# Mutating a nanobody against a DUF4936 family protein

The target is a DUF4936 family protein from a Rhodocyclaceae bacterium.

Target sequence: MPGNGSELYIYYRLQPDALQALLPALREIQAALAADHGCRAALRRRRDDDTVMEIYSGLADPTALLVDLDARLDRIGFSRHLAADSGRHVERFECV

Starting nanobody sequence: QVQLQESGGGLVQPGGSLRLSCAASGFTFSDETMYWVRQAPEKGLEWVSTISPDGSRTYYKDSVKGRFTVSRDNAKNTLYLQMNSLKPEDAAQYYCAKIQLYRPPGSRSEQYRVYRGQGTQVTVSS

Co-folded model of the target and the binder:
Amino acid sequence: MPGNGSELYIYYRLQPDALQALLPALREIQAALAADHGCRAALRRRRDDDTVMEIYSGLADPTALLVDLDARLDRIGFSRHLAADSGRHVERFECV
Amino acid sequence: QVQLQESGGGLVQPGGSLRLSCAASGFTFSDETMYWVRQAPEKGLEWVSTISPDGSRTYYKDSVKGRFTVSRDNAKNTLYLQMNSLKPEDAAQYYCAKIQLYRPPGSRSEQYRVYRGQGTQVTVSS
């Protein structure tokens, strides 16, 4: 019985105020990924700092999503908004 | 330096065939899962196919299943996509890709980098 059980949790820290500037583009990217990959997407922020978490669930092929996501982020120049000591951290999970 | 170079695109009529190639260098090709993705103008990337490092497992997007075949020749460091029964909706820039996971010094978590070639254009029209 096939199932879309894979999840990606991607988190990073942004420069101050960068989330407000990026939010419309990130929401648009997530909507497109959800449509194109048949997944669910969510965006969260930690209460006490500028840590952001992207959540993608229901994935049949999480690596294909990462390739698509990387291209879309590159087009908007996402990386220049990261805090100096931050990258995009990836945690991969399977549905149990 | 990881390098990926796609070739074999062109103009074909609906129902025609093309074979794409991807020449790989700068990494141990036989250790890597490889991907074909495509992009039509003003659209996001669309996953097309996946092939395991030894070529024993292949996966396809439903809309291309039965028409496209992914394969690899690890002795030649080359990835292939045989495309048959091409339809207008298959027209796109096609890329091969790999993902590299790595742990930066001092980090507890992994990060990733995506490598793609320049792509090769497939055009389907009468």

All structures and mutational effects described here come from computation, and none has been measured experimentally.

## 1. I99L, Q100D

The binder's CDR3 takes I99L and Q100D, and the pair is predicted to be tolerated, with no clear gain. L99 keeps isoleucine's contact with target T63 and trades V67 for L66 on the same helix. Position 100 makes no lasting contact either way, while binder L101 gains target R92. The starting design remains the running best.

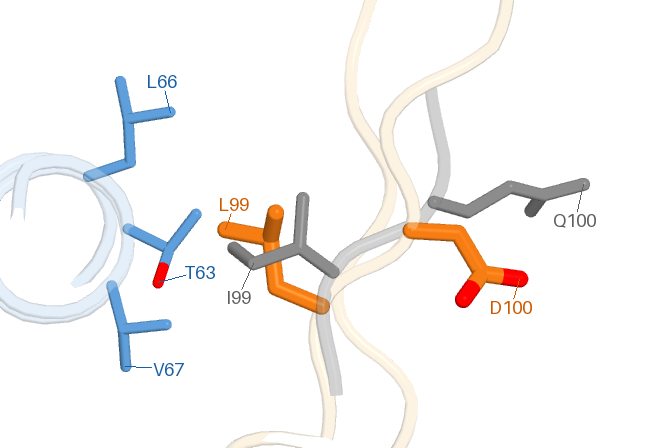
I99L and Q100D, with old side chains in gray, new ones in orange, and target T63, L66 and V67 in blue. These views use one predicted model apiece and draw its polar contacts as dashes; a bond that most other predictions lack is treated as absent in the text.

## 2. I99Y, S109L, Y112I

Combining I99Y, S109L and Y112I in CDR3 gives a poorer predicted binder. It cannot be placed reliably on the target, so its contacts are unknown. Leucine lacks the hydroxyl with which S109 hydrogen-bonds to target Y11 and H89, and isoleucine lacks the ring that Y112 lays against target L66 and V90. Either loss, or the bulk of Y99, could matter.

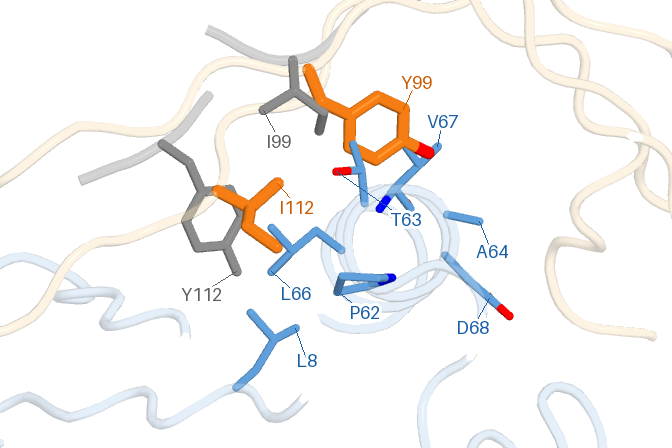
Y112I and I99Y, overlaid on the earlier design's pose, with target residues including T63, L66 and V67.

## 3. T33S, M34L, P104R

With T33S and M34L in CDR1 and P104R in CDR3, predicted affinity is higher. None of these positions holds a steady target contact before or after. Binder Y35 gains target A64 and V67, and binder W47 gains target H37. Meanwhile, binder V37 and L45 leave target V67, and L45 loses its backbone hydrogen bond to target D68. This suggests an indirect shift in pose, attributable to no single mutation. All three enter the running best.

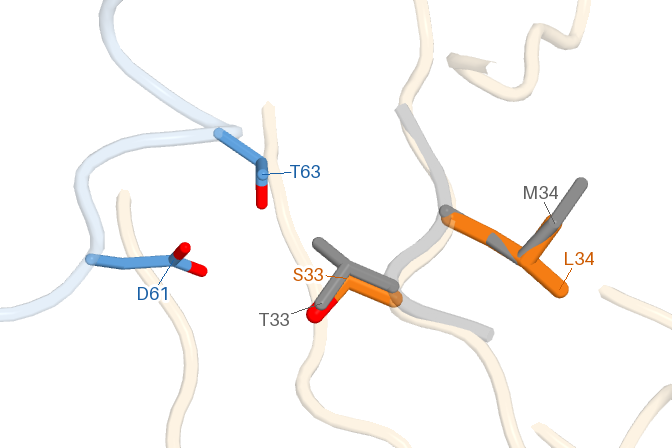
T33S and M34L near target D61 and T63, with the old binder overlaid on the new pose.

## 4. Y59K, L101Y, Y112L

Y59K in CDR2, with L101Y and Y112L in CDR3, is predicted to be harmful. Y101 adds target L66 to the existing R92 contact, but L112 keeps only target L66, giving up D70 and V90. K59 loses a marginal contact with target A60 and D61, and binder Y35 loses its hydrogen bond to target T63. The smaller footprint at 112 is one plausible cause.

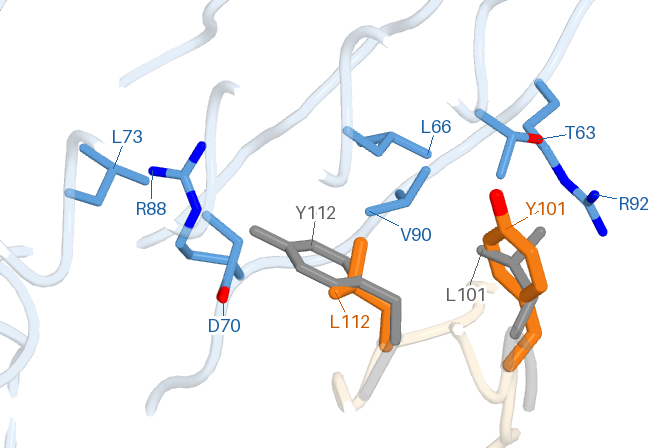
Y112L and L101Y with target residues including L66, D70, V90 and R92.

## 5. S33H, L101Q

The mutant carrying S33H and L101Q is a poorer predicted binder. Position 33 still has no steady partner. Q101 replaces leucine's packing against target R92 with hydrogen bonds to T63 and R92. Binder Y35 loses its own bond to target T63, and binder I99 leaves target L66. The new polar contacts apparently do not repay these losses.

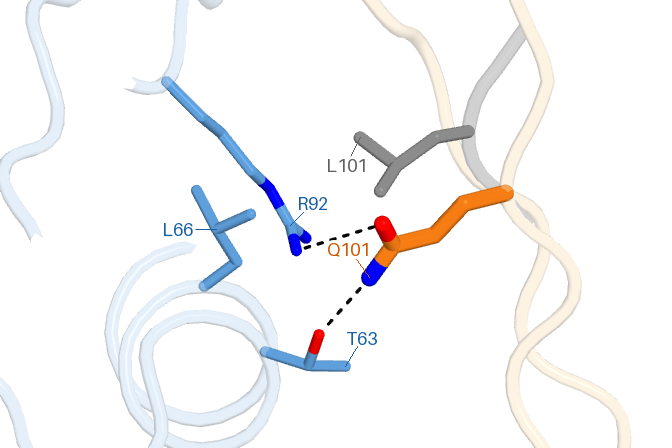
L101Q with target T63, L66 and R92.

## 6. T50Y

T50Y alone, in CDR2, is predicted to be damaging. Tyrosine keeps threonine's contact with target A64 and adds packing and a hydrogen bond to target D61. These contacts do not explain the result, though the ring may be too bulky here.

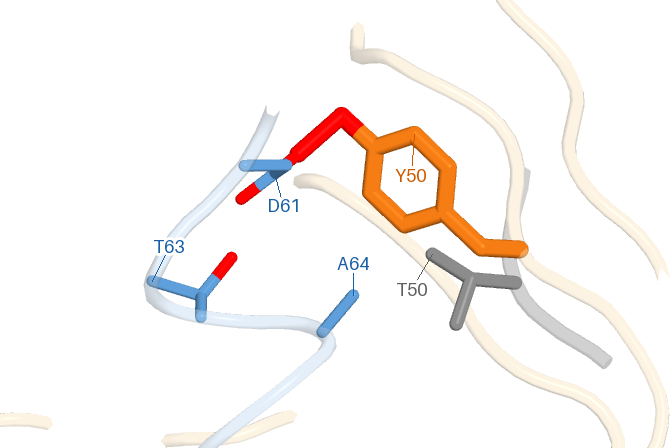
T50Y beside target D61, T63 and A64.

## 7. I99V, L101V, S109G

After I99V, L101V and S109G shorten three CDR3 side chains, predicted affinity is lower. V99 retains target T63 but loses L66 and V67, while V101 leaves target R92 and only grazes T63. G109 exchanges serine's contacts with target H89 for a backbone hydrogen bond to E91. Reduced packing probably outweighs the new backbone bonding.

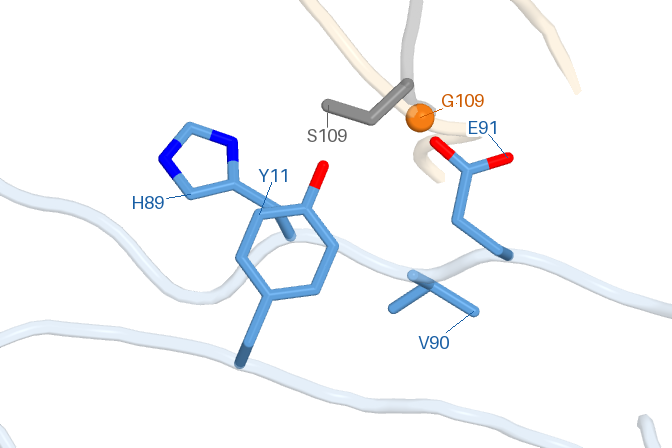
S109G with target Y11, H89, V90 and E91.

## 8. I99Q

The single mutation I99Q makes a poorer predicted binder. Glutamine still lies against target T63 and L66 but loses V67. Binder Y35 also loses its hydrogen bond to target T63, and binder V114 its contact with target D70. This largely nonpolar face of the helix seems to prefer a hydrocarbon side chain to an amide.

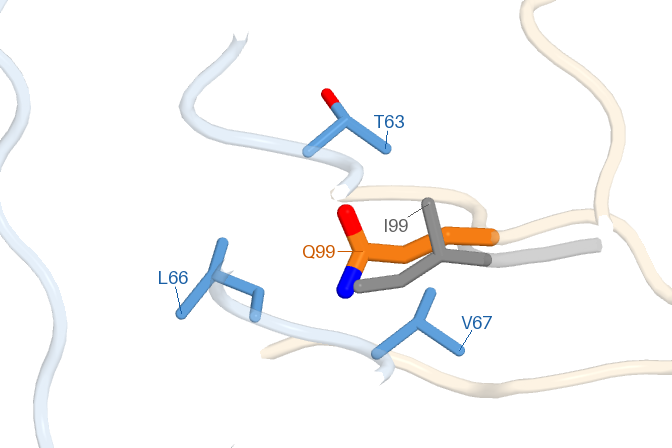
I99Q with target T63, L66 and V67.

## 9. Y59F, L101D, S107G

Y59F, L101D and S107G together are predicted to be severely damaging. No reliable pose emerges. In the running best, Y59 only brushes target A60 and D61, and S107 brushes target H89, whereas L101 packs against target R92. Replacing that leucine with a short, charged side chain is a reasonable suspect, although glycine could also loosen CDR3.

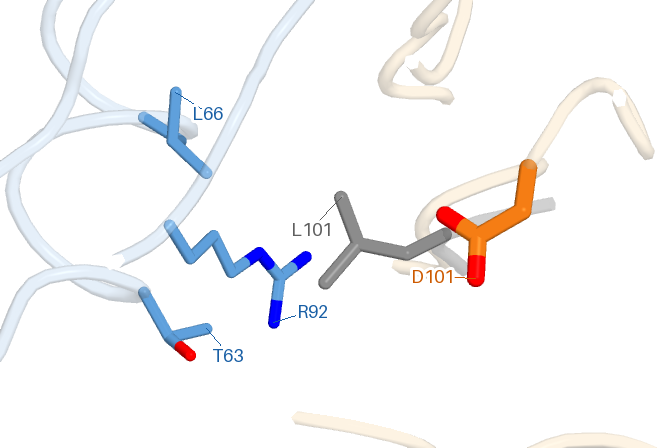
L101D with target T63, L66 and R92.

## 10. D54S

With D54S in CDR2, predicted affinity is lower. Neither residue touches the target consistently, so the contacts offer no explanation.

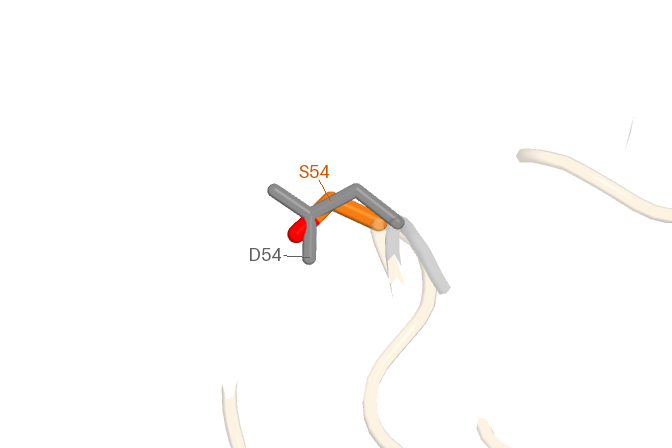
D54S, with no target residue near enough to be drawn.

## 11. I99N

I99N is predicted to be harmful. Where isoleucine spans target T63, L66 and V67, asparagine meets only V67. As with glutamine, a polar side chain appears ill suited to this patch.

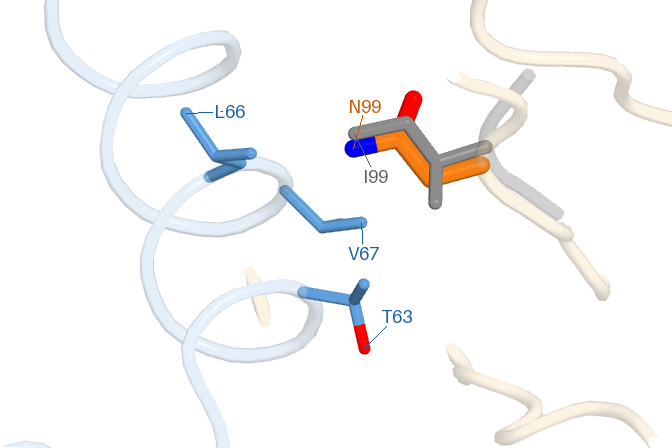
I99N beside target T63, L66 and V67.

## 12. I99L, L101W

Pairing I99L with L101W yields a far better predicted binder. L101 reaches only target R92, but W101 covers L66, V90 and R92, bridging the target's helix and strand. L99 keeps target T63 and V67 while releasing L66, and binder Q111 gains target G87 and R88.

Since I99L is tolerated in mutant 1, the broad indole ring is the likelier source of the gain, though neither mutation is tested alone. Both join the running best.

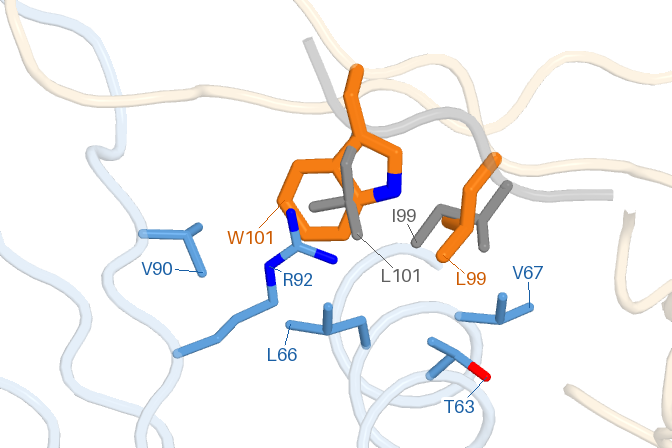
I99L and L101W with target T63, L66, V67, V90 and R92.

## 13. S107R

S107R, in CDR3, is predicted to be harmless but no real help. Serine only grazes target H89, and arginine finds no steady partner, so this side chain probably contributes little. The running best keeps S107.

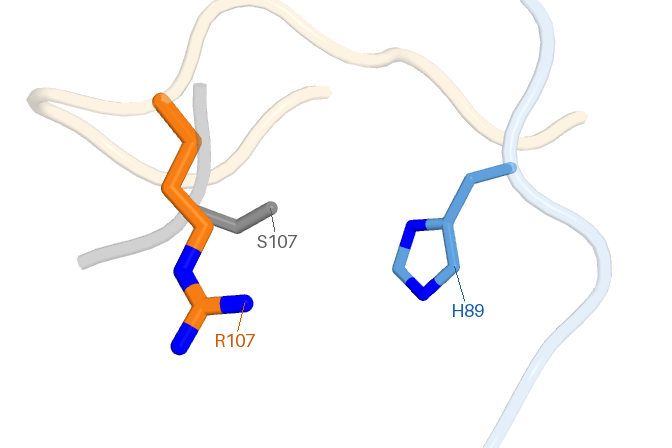
S107R near target H89.

## 14. T50Y, Y59L, L99D

For the mutant with T50Y, Y59L and L99D, predicted affinity is much lower. D99 hydrogen-bonds to target T63 but loses leucine's contact with V67. Y50 gains target D61 as L59 gives it up, and binder Y35 loses target V67. A carboxylate on a nonpolar patch is probably costly, but T50Y is already unfavorable alone and may share the blame.

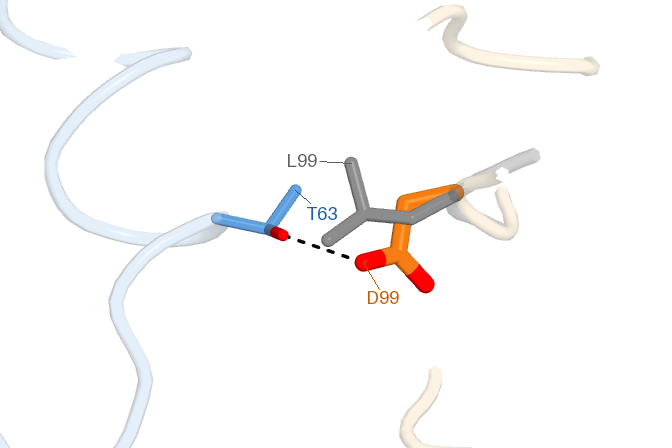
L99D and target T63, with the old binder overlaid on the new pose.

## 15. Y112T

Y112T by itself is predicted to be highly damaging. Tyrosine packs against target L66 and V90 and hydrogen-bonds to the L66 backbone. Threonine scarcely reaches L66, and binder V114 also loses target V67. The position seems to need tyrosine's ring and reach, consistent with the poorer mutants containing isoleucine or leucine here.

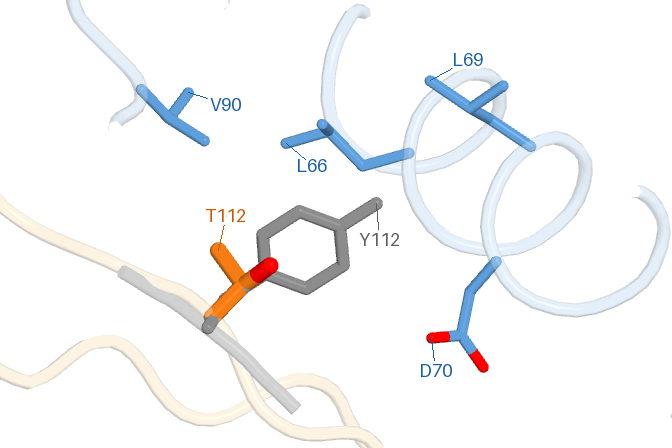
Y112T with target L66, L69, D70 and V90.

## 16. L34M, L99E, W101F

L34M, L99E and W101F produce a much poorer predicted binder. Position 34 stays off the interface. E99 adds target L66 and a hydrogen bond to the V67 backbone, but brings a charge to a nonpolar surface. F101 keeps target L66 and R92 and gains T63, yet loses V90. Either the charge or the smaller ring could be responsible.

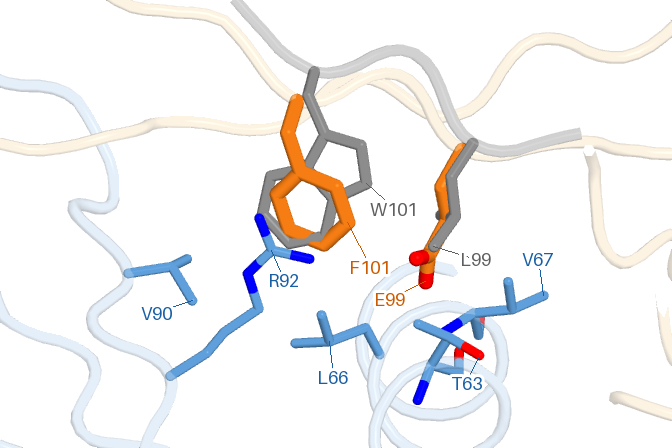
W101F and L99E with target T63, L66, V67, V90 and R92.

## 17. Y35K

In CDR1, Y35K is predicted to be very harmful. Like tyrosine, lysine packs against and hydrogen-bonds to target T63, but it loses V67. Farther away, binder Q111 loses target G87, R88 and H89. A charge beside the helix may unsettle the wider interface.

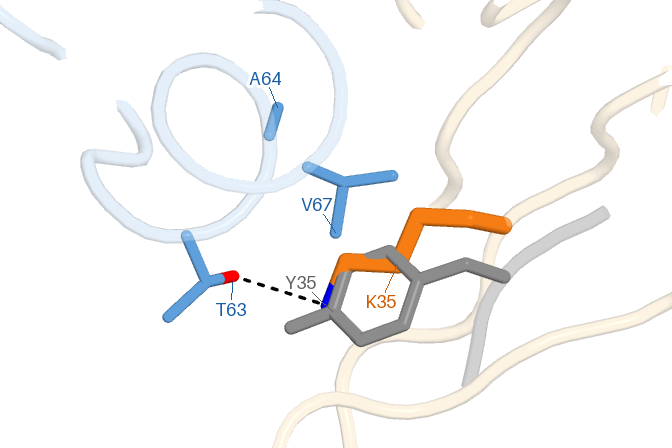
Y35K with target T63, A64 and V67.

## 18. L34M, W101L

When L34M and W101L restore two starting residues, predicted affinity is far lower. Position 34 again makes no steady contact. L101 keeps target R92 but loses L66 and V90, and binder Y112 switches its hydrogen bond from the target's L66 backbone to R88. This supports a bridging role for tryptophan, although an indirect effect of L34M cannot be excluded.

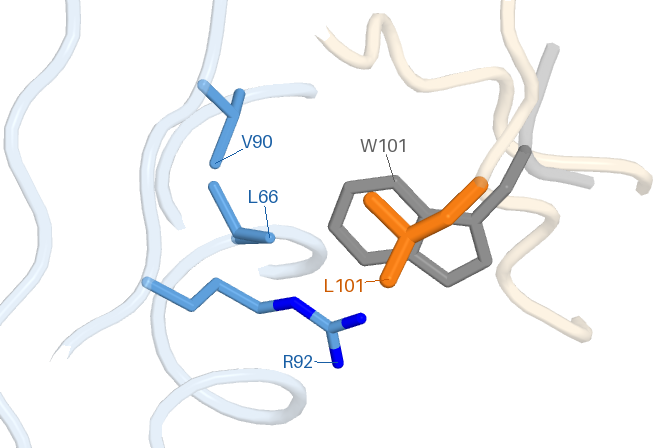
W101L with target L66, V90 and R92.

## 19. Y35S

Y35S is predicted to be advantageous. Serine keeps target V67 while giving up tyrosine's packing and hydrogen bond with T63. Binder S33 and T50 now pack against target T63 instead, suggesting that a small, neutral residue lets its neighbors settle closer to the helix. The mutation is carried into the running best.

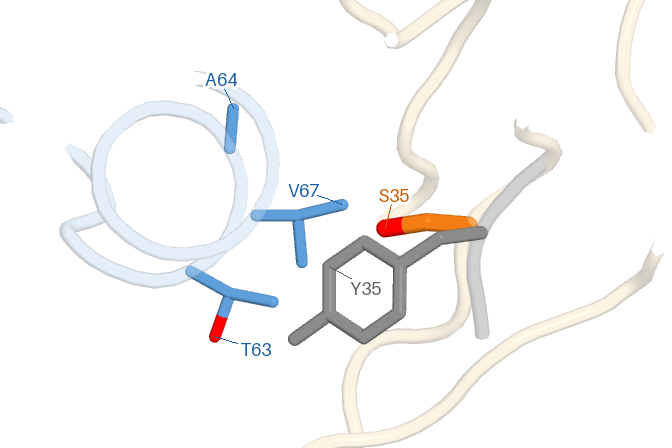
Y35S with target T63, A64 and V67.

## What the predictions favor

The best design overall is mutant 19, a far better predicted binder than the start, with a confidently modelled interface. It carries T33S, M34L, Y35S, I99L, L101W and P104R, numbered sequentially along the chain rather than by an antibody scheme.

Final sequence: QVQLQESGGGLVQPGGSLRLSCAASGFTFSDESLSWVRQAPEKGLEWVSTISPDGSRTYYKDSVKGRFTVSRDNAKNTLYLQMNSLKPEDAAQYYCAKLQWYRRPGSRSEQYRVYRGQGTQVTVSS

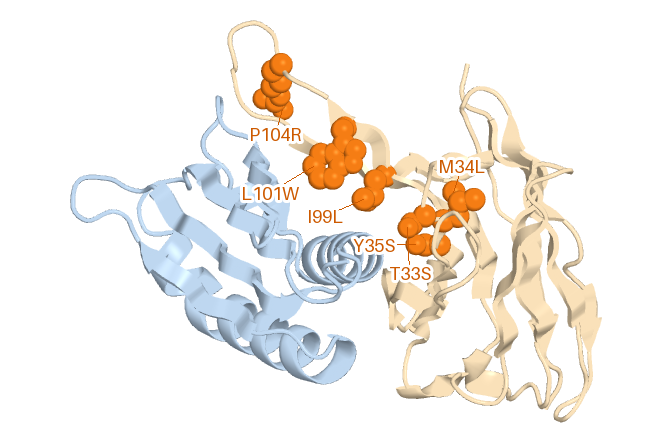
The final complex, with the target in pale blue, the binder in pale orange, and side chains that differ from the start as orange spheres.

The predictions favor a binder that covers both the target's helix at T63, L66 and V67 and its strand from H89 to R92. Large aromatics in CDR3 link these surfaces: binder W101 and Y112 both touch target L66 and V90. Beside them, binder position 99 does best with leucine or isoleucine.

Along the strand, binder S109 hydrogen-bonds to target H89, and binder E110 pairs with the backbone of target V90 and forms a salt bridge with R92. Binder Q111 and framework W47 add packing, although they and E110 are never varied. Facing the helix, small neutral side chains are favored: serine at binder position 35 and threonine at 50.

On the binder, the predictions argue against polar or charged residues at 99, smaller side chains at 101 or 112, lysine at 35, tyrosine at 50 and serine at 54. For position 101 and for charges at 99, that evidence comes only from combined mutations. Above all, they discourage trading nonpolar packing across the target's helix and strand for extra hydrogen bonds.